Biochemist: The target is a lipocalin-like domain-containing protein from Chitinophagaceae, or possibly one domain of it: MKKFVIVVFSIGCILYACKKDDNKSSDDTNAKVQLITSATWKYDTVALDTDHDGKPDTPIPGFVGAVQPCDKDNSITFKKDSTGVLDAGATKCNSSDPQTTAFRWWFKDNGATIYSPDPLFGSTFTGSFKVGDLSTTRLRILKDTTVSPYGTFTLVLDLKH

The starting design is a 93-residue minibinder: DELDFDKFIKKFKDLSPKEIRLLRQISRFKNKQIRKIRRAYRKKNYKLARRHLKLYIFAIHMAEKRYKSPPFVKILKFFKKEAKKLIKLLKNN

Where do they meet?

Structural biologist: The target offers a largely hydrophobic surface, including Leu48, Ile60, Phe63, Val64, Tyr150 and Phe153, with Thr50 and Asp57 alongside. The binder covers it mainly with helix 3, helped by helices 2 and 4. Every structure and outcome here is a prediction, with no binding measurements behind it.

Biochemist: The first round changes Lys54 to Arg in binder helix 3. The lysine hydrogen-bonds to the target's Thr50 backbone and packs against Thr50 and Phe153. Is this an improvement?

Structural biologist: No, it's a predicted step backward. Arginine keeps Phe153 but leaves Thr50 to bond with the target's Thr152 backbone. Its larger head may fit poorly here.

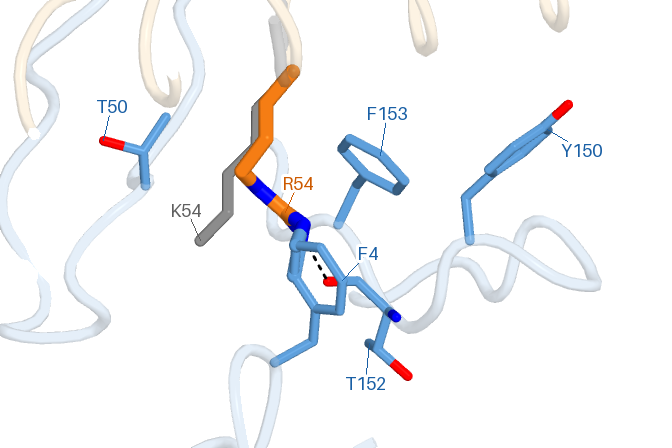
Lys54 to Arg near target Thr50, Thr152 and Phe153, with the old side chain gray, the new one orange and target residues blue. Here and below, any dashes link polar atoms that lie close in one sampled model; the discussion ignores those that don't recur across predictions.

Biochemist: Binder Ala63, also in helix 3, has no steady target contact. Is Ala63 to Val deleterious?

Structural biologist: No, it is predicted to be advantageous, and becomes the incumbent. Valine only grazes target Val64, but binder Phe58 and Met62 now pack there, and Leu55 reaches target Pro61. Met62 gives up other contacts, and binder Tyr67 loses its hydrogen bond to the target's Phe63 backbone. The benefit may come from neighbours settling differently.

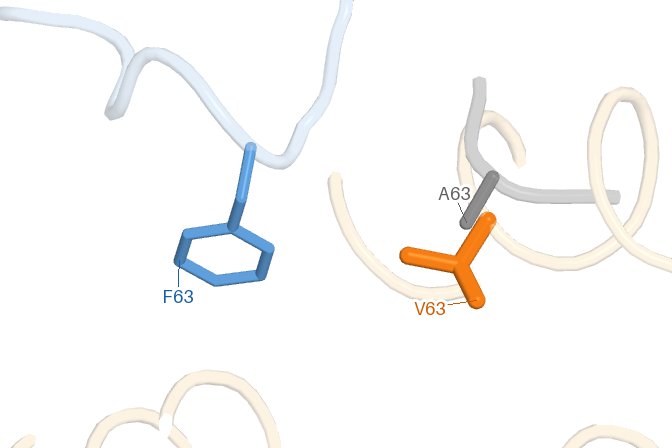
Binder Ala63 to Val, beside target Phe63.

Biochemist: Ala59, a turn earlier, rests against target Val64. Does Ala59 to Leu lose affinity?

Structural biologist: Yes, the model has affinity falling. Leucine touches target Phe63 as well as Val64, so the contacts alone don't explain it. Space may be tight.

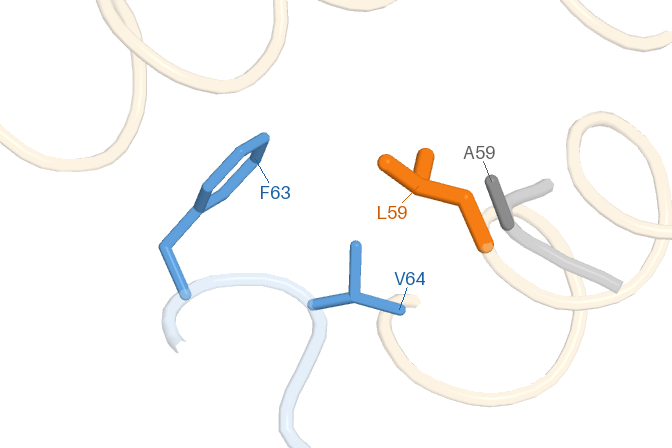
Ala59 to Leu, with target Phe63 and Val64.

Biochemist: How would you categorise Ala59 to Lys, at that same contact with Val64?

Structural biologist: As affinity-reducing, by prediction. Lysine hydrogen-bonds to the backbone of target Pro61 and Val64, but binder Phe58 and Met62 come off Val64, and Phe29 off Pro61. The new bonds probably don't repay the disturbed packing.

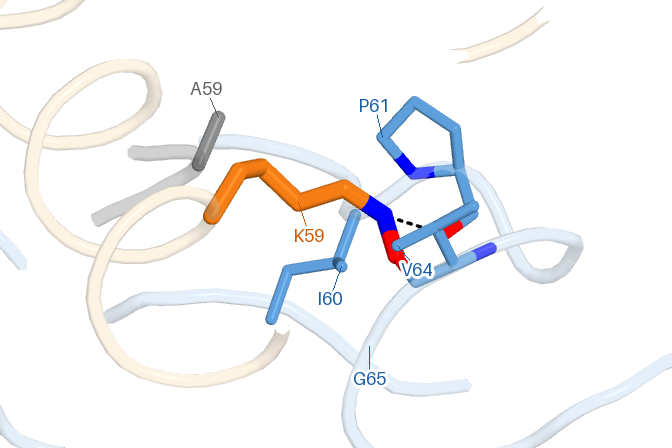
Ala59 to Lys, with target Ile60, Pro61, Val64 and Gly65.

Biochemist: Suppose I claim that Ala59 to Asn, a shorter polar group facing Val64, beats the incumbent. Do you agree?

Structural biologist: I disagree; it is predicted to bind far worse. Asparagine lies against target Pro61 and Val64, while binder Lys54 loses hold of Thr50. Hydrophobic, charged and neutral polar replacements all fall short, which suggests room for little more than alanine's methyl.

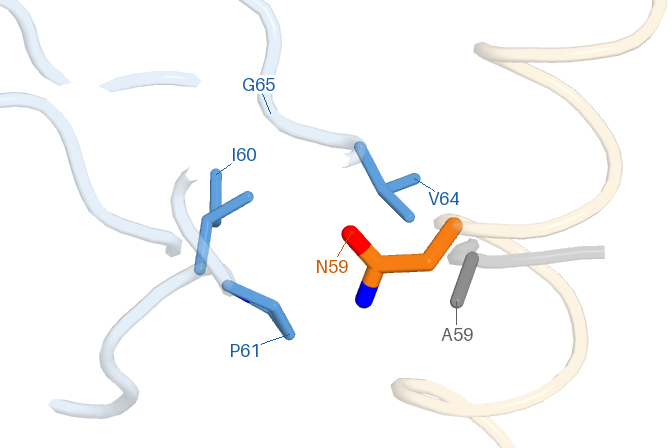
Ala59 to Asn, with target Ile60, Pro61, Val64 and Gly65.

Biochemist: Binder Arg51, in helix 3, forms a salt bridge with target Asp57 and packs against it and Thr58. What would you anticipate from Arg51 to Tyr?

Structural biologist: A steep predicted decline. Tyrosine hydrogen-bonds to Thr58, but the salt bridge goes, along with the binder's Lys54 contact to Thr50 and Leu55 contact to Leu48. This acidic edge seems to want a positive charge.

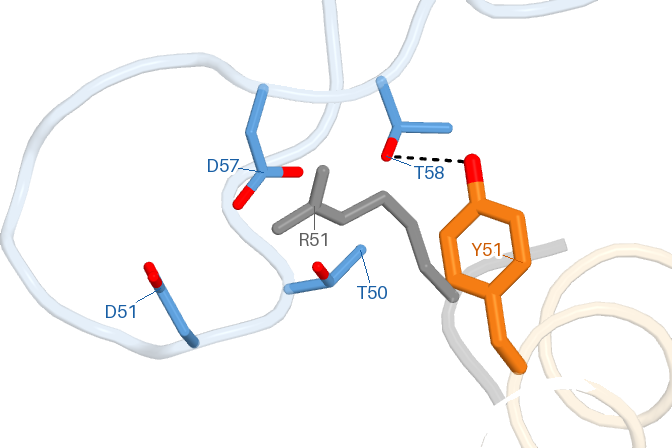
Arg51 to Tyr, with target Thr50, Asp51, Asp57 and Thr58.

Biochemist: Tyr67, in the binder loop after helix 3, now has no steady target contact. Does Tyr67 to Met improve on the incumbent?

Structural biologist: Yes, it's a predicted improvement, and it is carried forward alongside Val63. Methionine makes no steady contact either. However, binder Val63 now packs against target Phe63, Arg66 bonds to that residue's backbone while leaving Gln68, and Lys47 pairs with target Asp51. Any benefit looks indirect, perhaps through a better-seated helix.

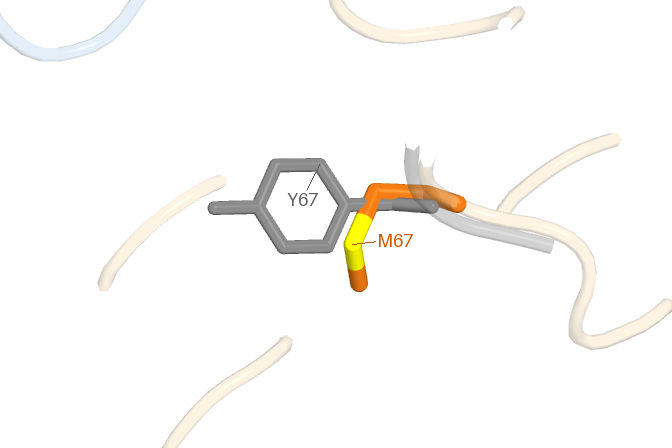
Tyr67 to Met, with no target residue close enough to be drawn.

Biochemist: Back to binder Lys54, with its hydrogen bond to Thr50 and its packing on Thr50 and Phe153. Is Lys54 to Ala deleterious?

Structural biologist: No, it is neutral in the predictions, and lysine stays. Alanine loses the bond and only brushes target Leu48, Thr50 and Phe153. So that bond looks dispensable, and arginine's trouble more likely lies in what it adds.

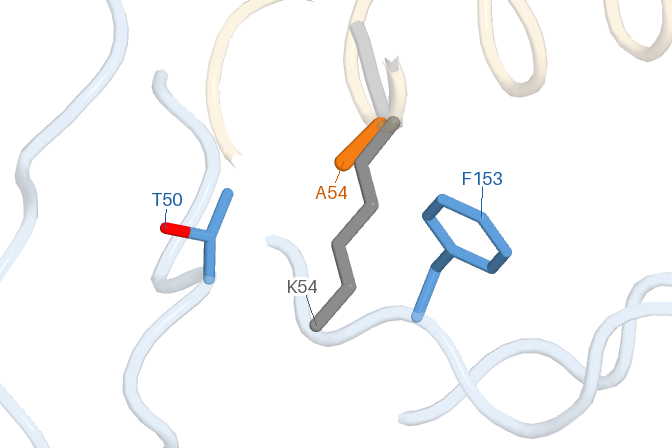
Lys54 to Ala, with target Thr50 and Phe153.

Biochemist: Ile57, in binder helix 3, packs against target Tyr150 and Phe153. Does Ile57 to Gly cost affinity?

Structural biologist: Yes, a large loss is predicted. Glycine hardly reaches either ring, and the binder's Arg51 salt bridge to Asp57 and Leu55 contact with Leu48 both disappear. Removing the side chain probably leaves a gap, and glycine also tends to destabilise helices.

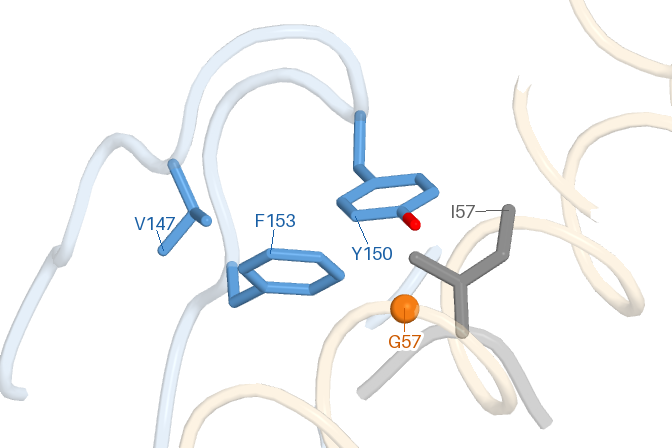
Ile57 to Gly, with target Val147, Tyr150 and Phe153.

Biochemist: Ile26, in binder helix 2, leans on target Phe63. Is Ile26 to Leu affinity-enhancing, reducing or neutral?

Structural biologist: Affinity-neutral, as modelled, so isoleucine remains. Leucine still meets Phe63, although binder Leu22 and Val63 lose touch with it. Either hydrophobic isomer appears to serve.

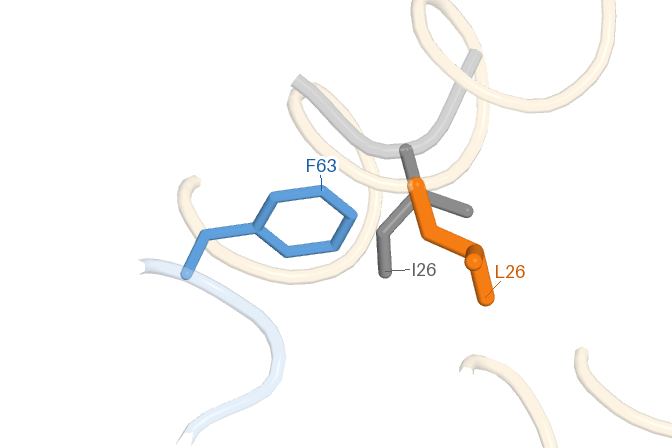
Ile26 to Leu, beside target Phe63.

Biochemist: Ala83, in binder helix 4, makes no steady target contact. I claim Ala83 to Gln gives a better binder. Agree or disagree?

Structural biologist: Disagree; predicted binding is about equal, and the incumbent stands. Glutamine just skims target Tyr150, probably too peripheral a contact to matter.

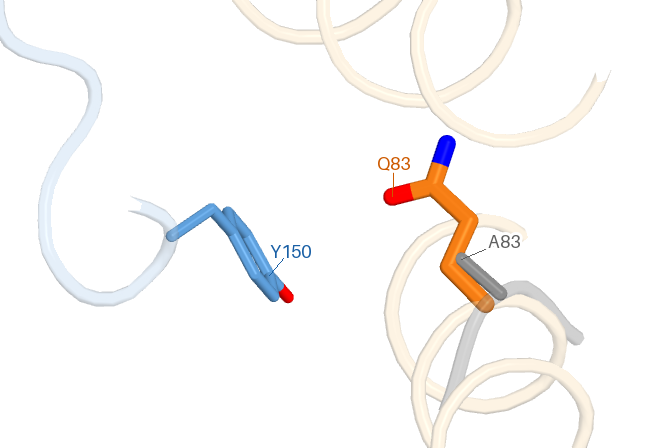
Ala83 to Gln, beside target Tyr150.

Biochemist: Take binder Ile57 again, against the rings of Tyr150 and Phe153. What do you expect from Ile57 to Trp?

Structural biologist: A large decline in computed binding. Tryptophan touches both rings, but the salt bridges from binder Lys47 to Asp51 and Arg51 to Asp57 break, and Leu55 leaves Leu48. Its bulk may shift the helix. Together with glycine, that points to a need for a medium-sized side chain.

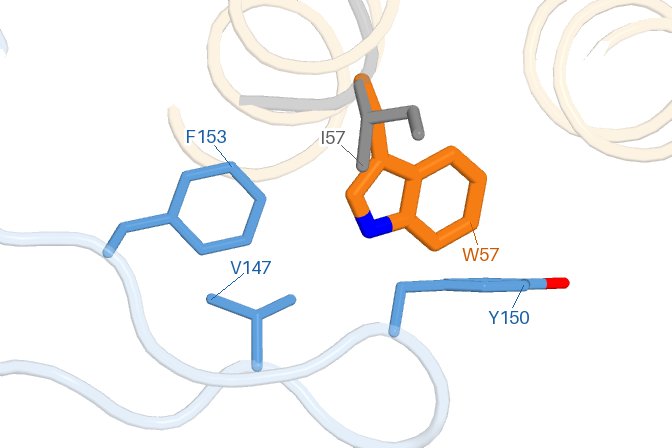
Ile57 to Trp, with target Val147, Tyr150 and Phe153.

Biochemist: Leu55, in binder helix 3, sits among target Leu48, Thr58, Ile60 and Pro61. Is Leu55 to Lys an improvement?

Structural biologist: No, it's a long step backward in the model. Lysine keeps Thr58 and Pro61 and bonds to the target's Pro59 backbone, but abandons Leu48 and Ile60. Binder Arg51 also loses its bridge to Asp57. A charged tip seems a poor substitute for leucine's branched hydrocarbon in this greasy patch.

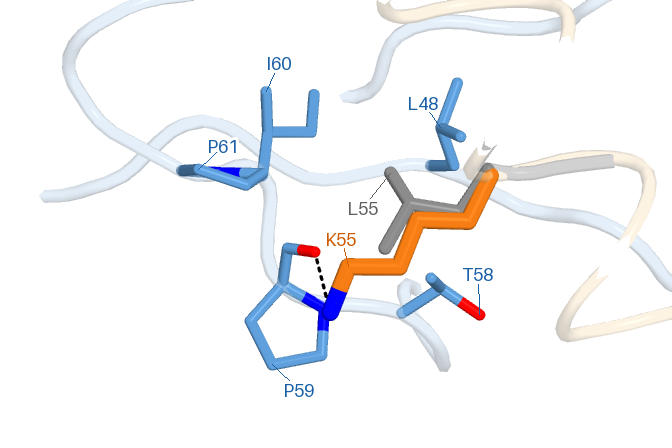
Leu55 to Lys, with target Leu48, Thr58, Pro59, Ile60 and Pro61.

Biochemist: Binder Phe58, on the same helix, contacts target Leu48, Val64, Phe153 and Leu155. Does Phe58 to Tyr harm binding?

Structural biologist: No, the predicted effect is neutral, and phenylalanine is kept. Tyrosine retains those partners and adds target Ile60. The shared ring presumably does the work, with the hydroxyl merely tolerated.

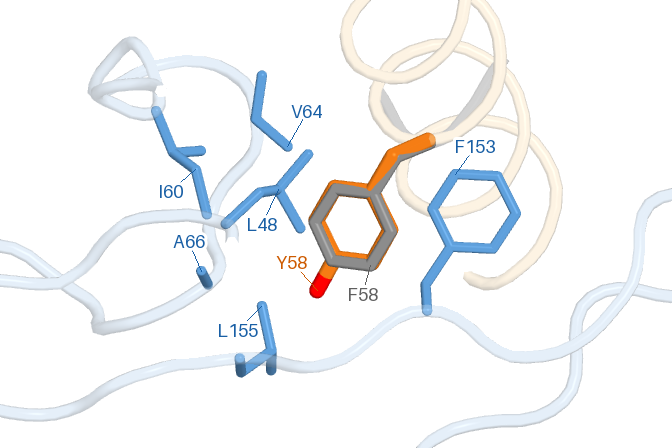
Phe58 to Tyr, with target Leu48, Ile60, Val64, Phe153 and Leu155.

Biochemist: Arg66, at the end of binder helix 3, hydrogen-bonds to the backbone of target Phe63 and Val64. Does Arg66 to Gln lose affinity?

Structural biologist: No, predicted affinity is preserved, though without a gain the incumbent holds. Glutamine bonds to the same residues, so the charge appears unnecessary.

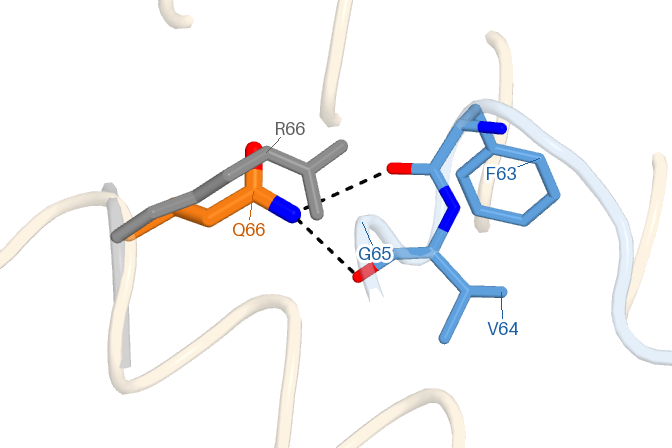
Arg66 to Gln, with target Phe63, Val64 and Gly65.

Biochemist: Which design comes out best overall?

Structural biologist: The one carrying Ala63 to Val and Tyr67 to Met. It is predicted to bind far better than the start, with a confidently modelled interface. Its sequence is: DELDFDKFIKKFKDLSPKEIRLLRQISRFKNKQIRKIRRAYRKKNYKLARRHLKLYIFAIHMVEKRMKSPPFVKILKFFKKEAKKLIKLLKNN

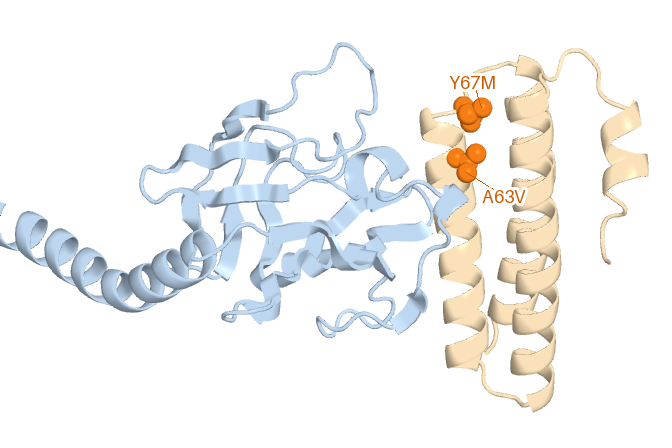
The final complex, with the target pale blue, the binder pale orange and the replaced side chains, Val63 and Met67, as orange spheres.

Biochemist: So what does this target want from a binder?

Structural biologist: The predictions favor a closely fitted hydrophobic face on helix 3. That means binder Leu55 against target Leu48 and Ile60, medium-sized Ile57 against Tyr150 and Phe153, phenylalanine or tyrosine at 58, and little Ala59 against Val64. Target Phe63 is met by binder Val63 and by helix 2, where isoleucine or leucine serves at 26.

At the edges, they favor positively charged Arg51 facing the target's aspartates, either arginine or glutamine at 66 to bond with its backbone, and methionine over tyrosine at 67, apparently for indirect reasons. They disfavor enlarging binder position 59, glycine or tryptophan at 57, lysine at 55, tyrosine at 51, and arginine at 54, where alanine is tolerated. A new hydrogen bond is no reason to give up existing packing or a salt bridge.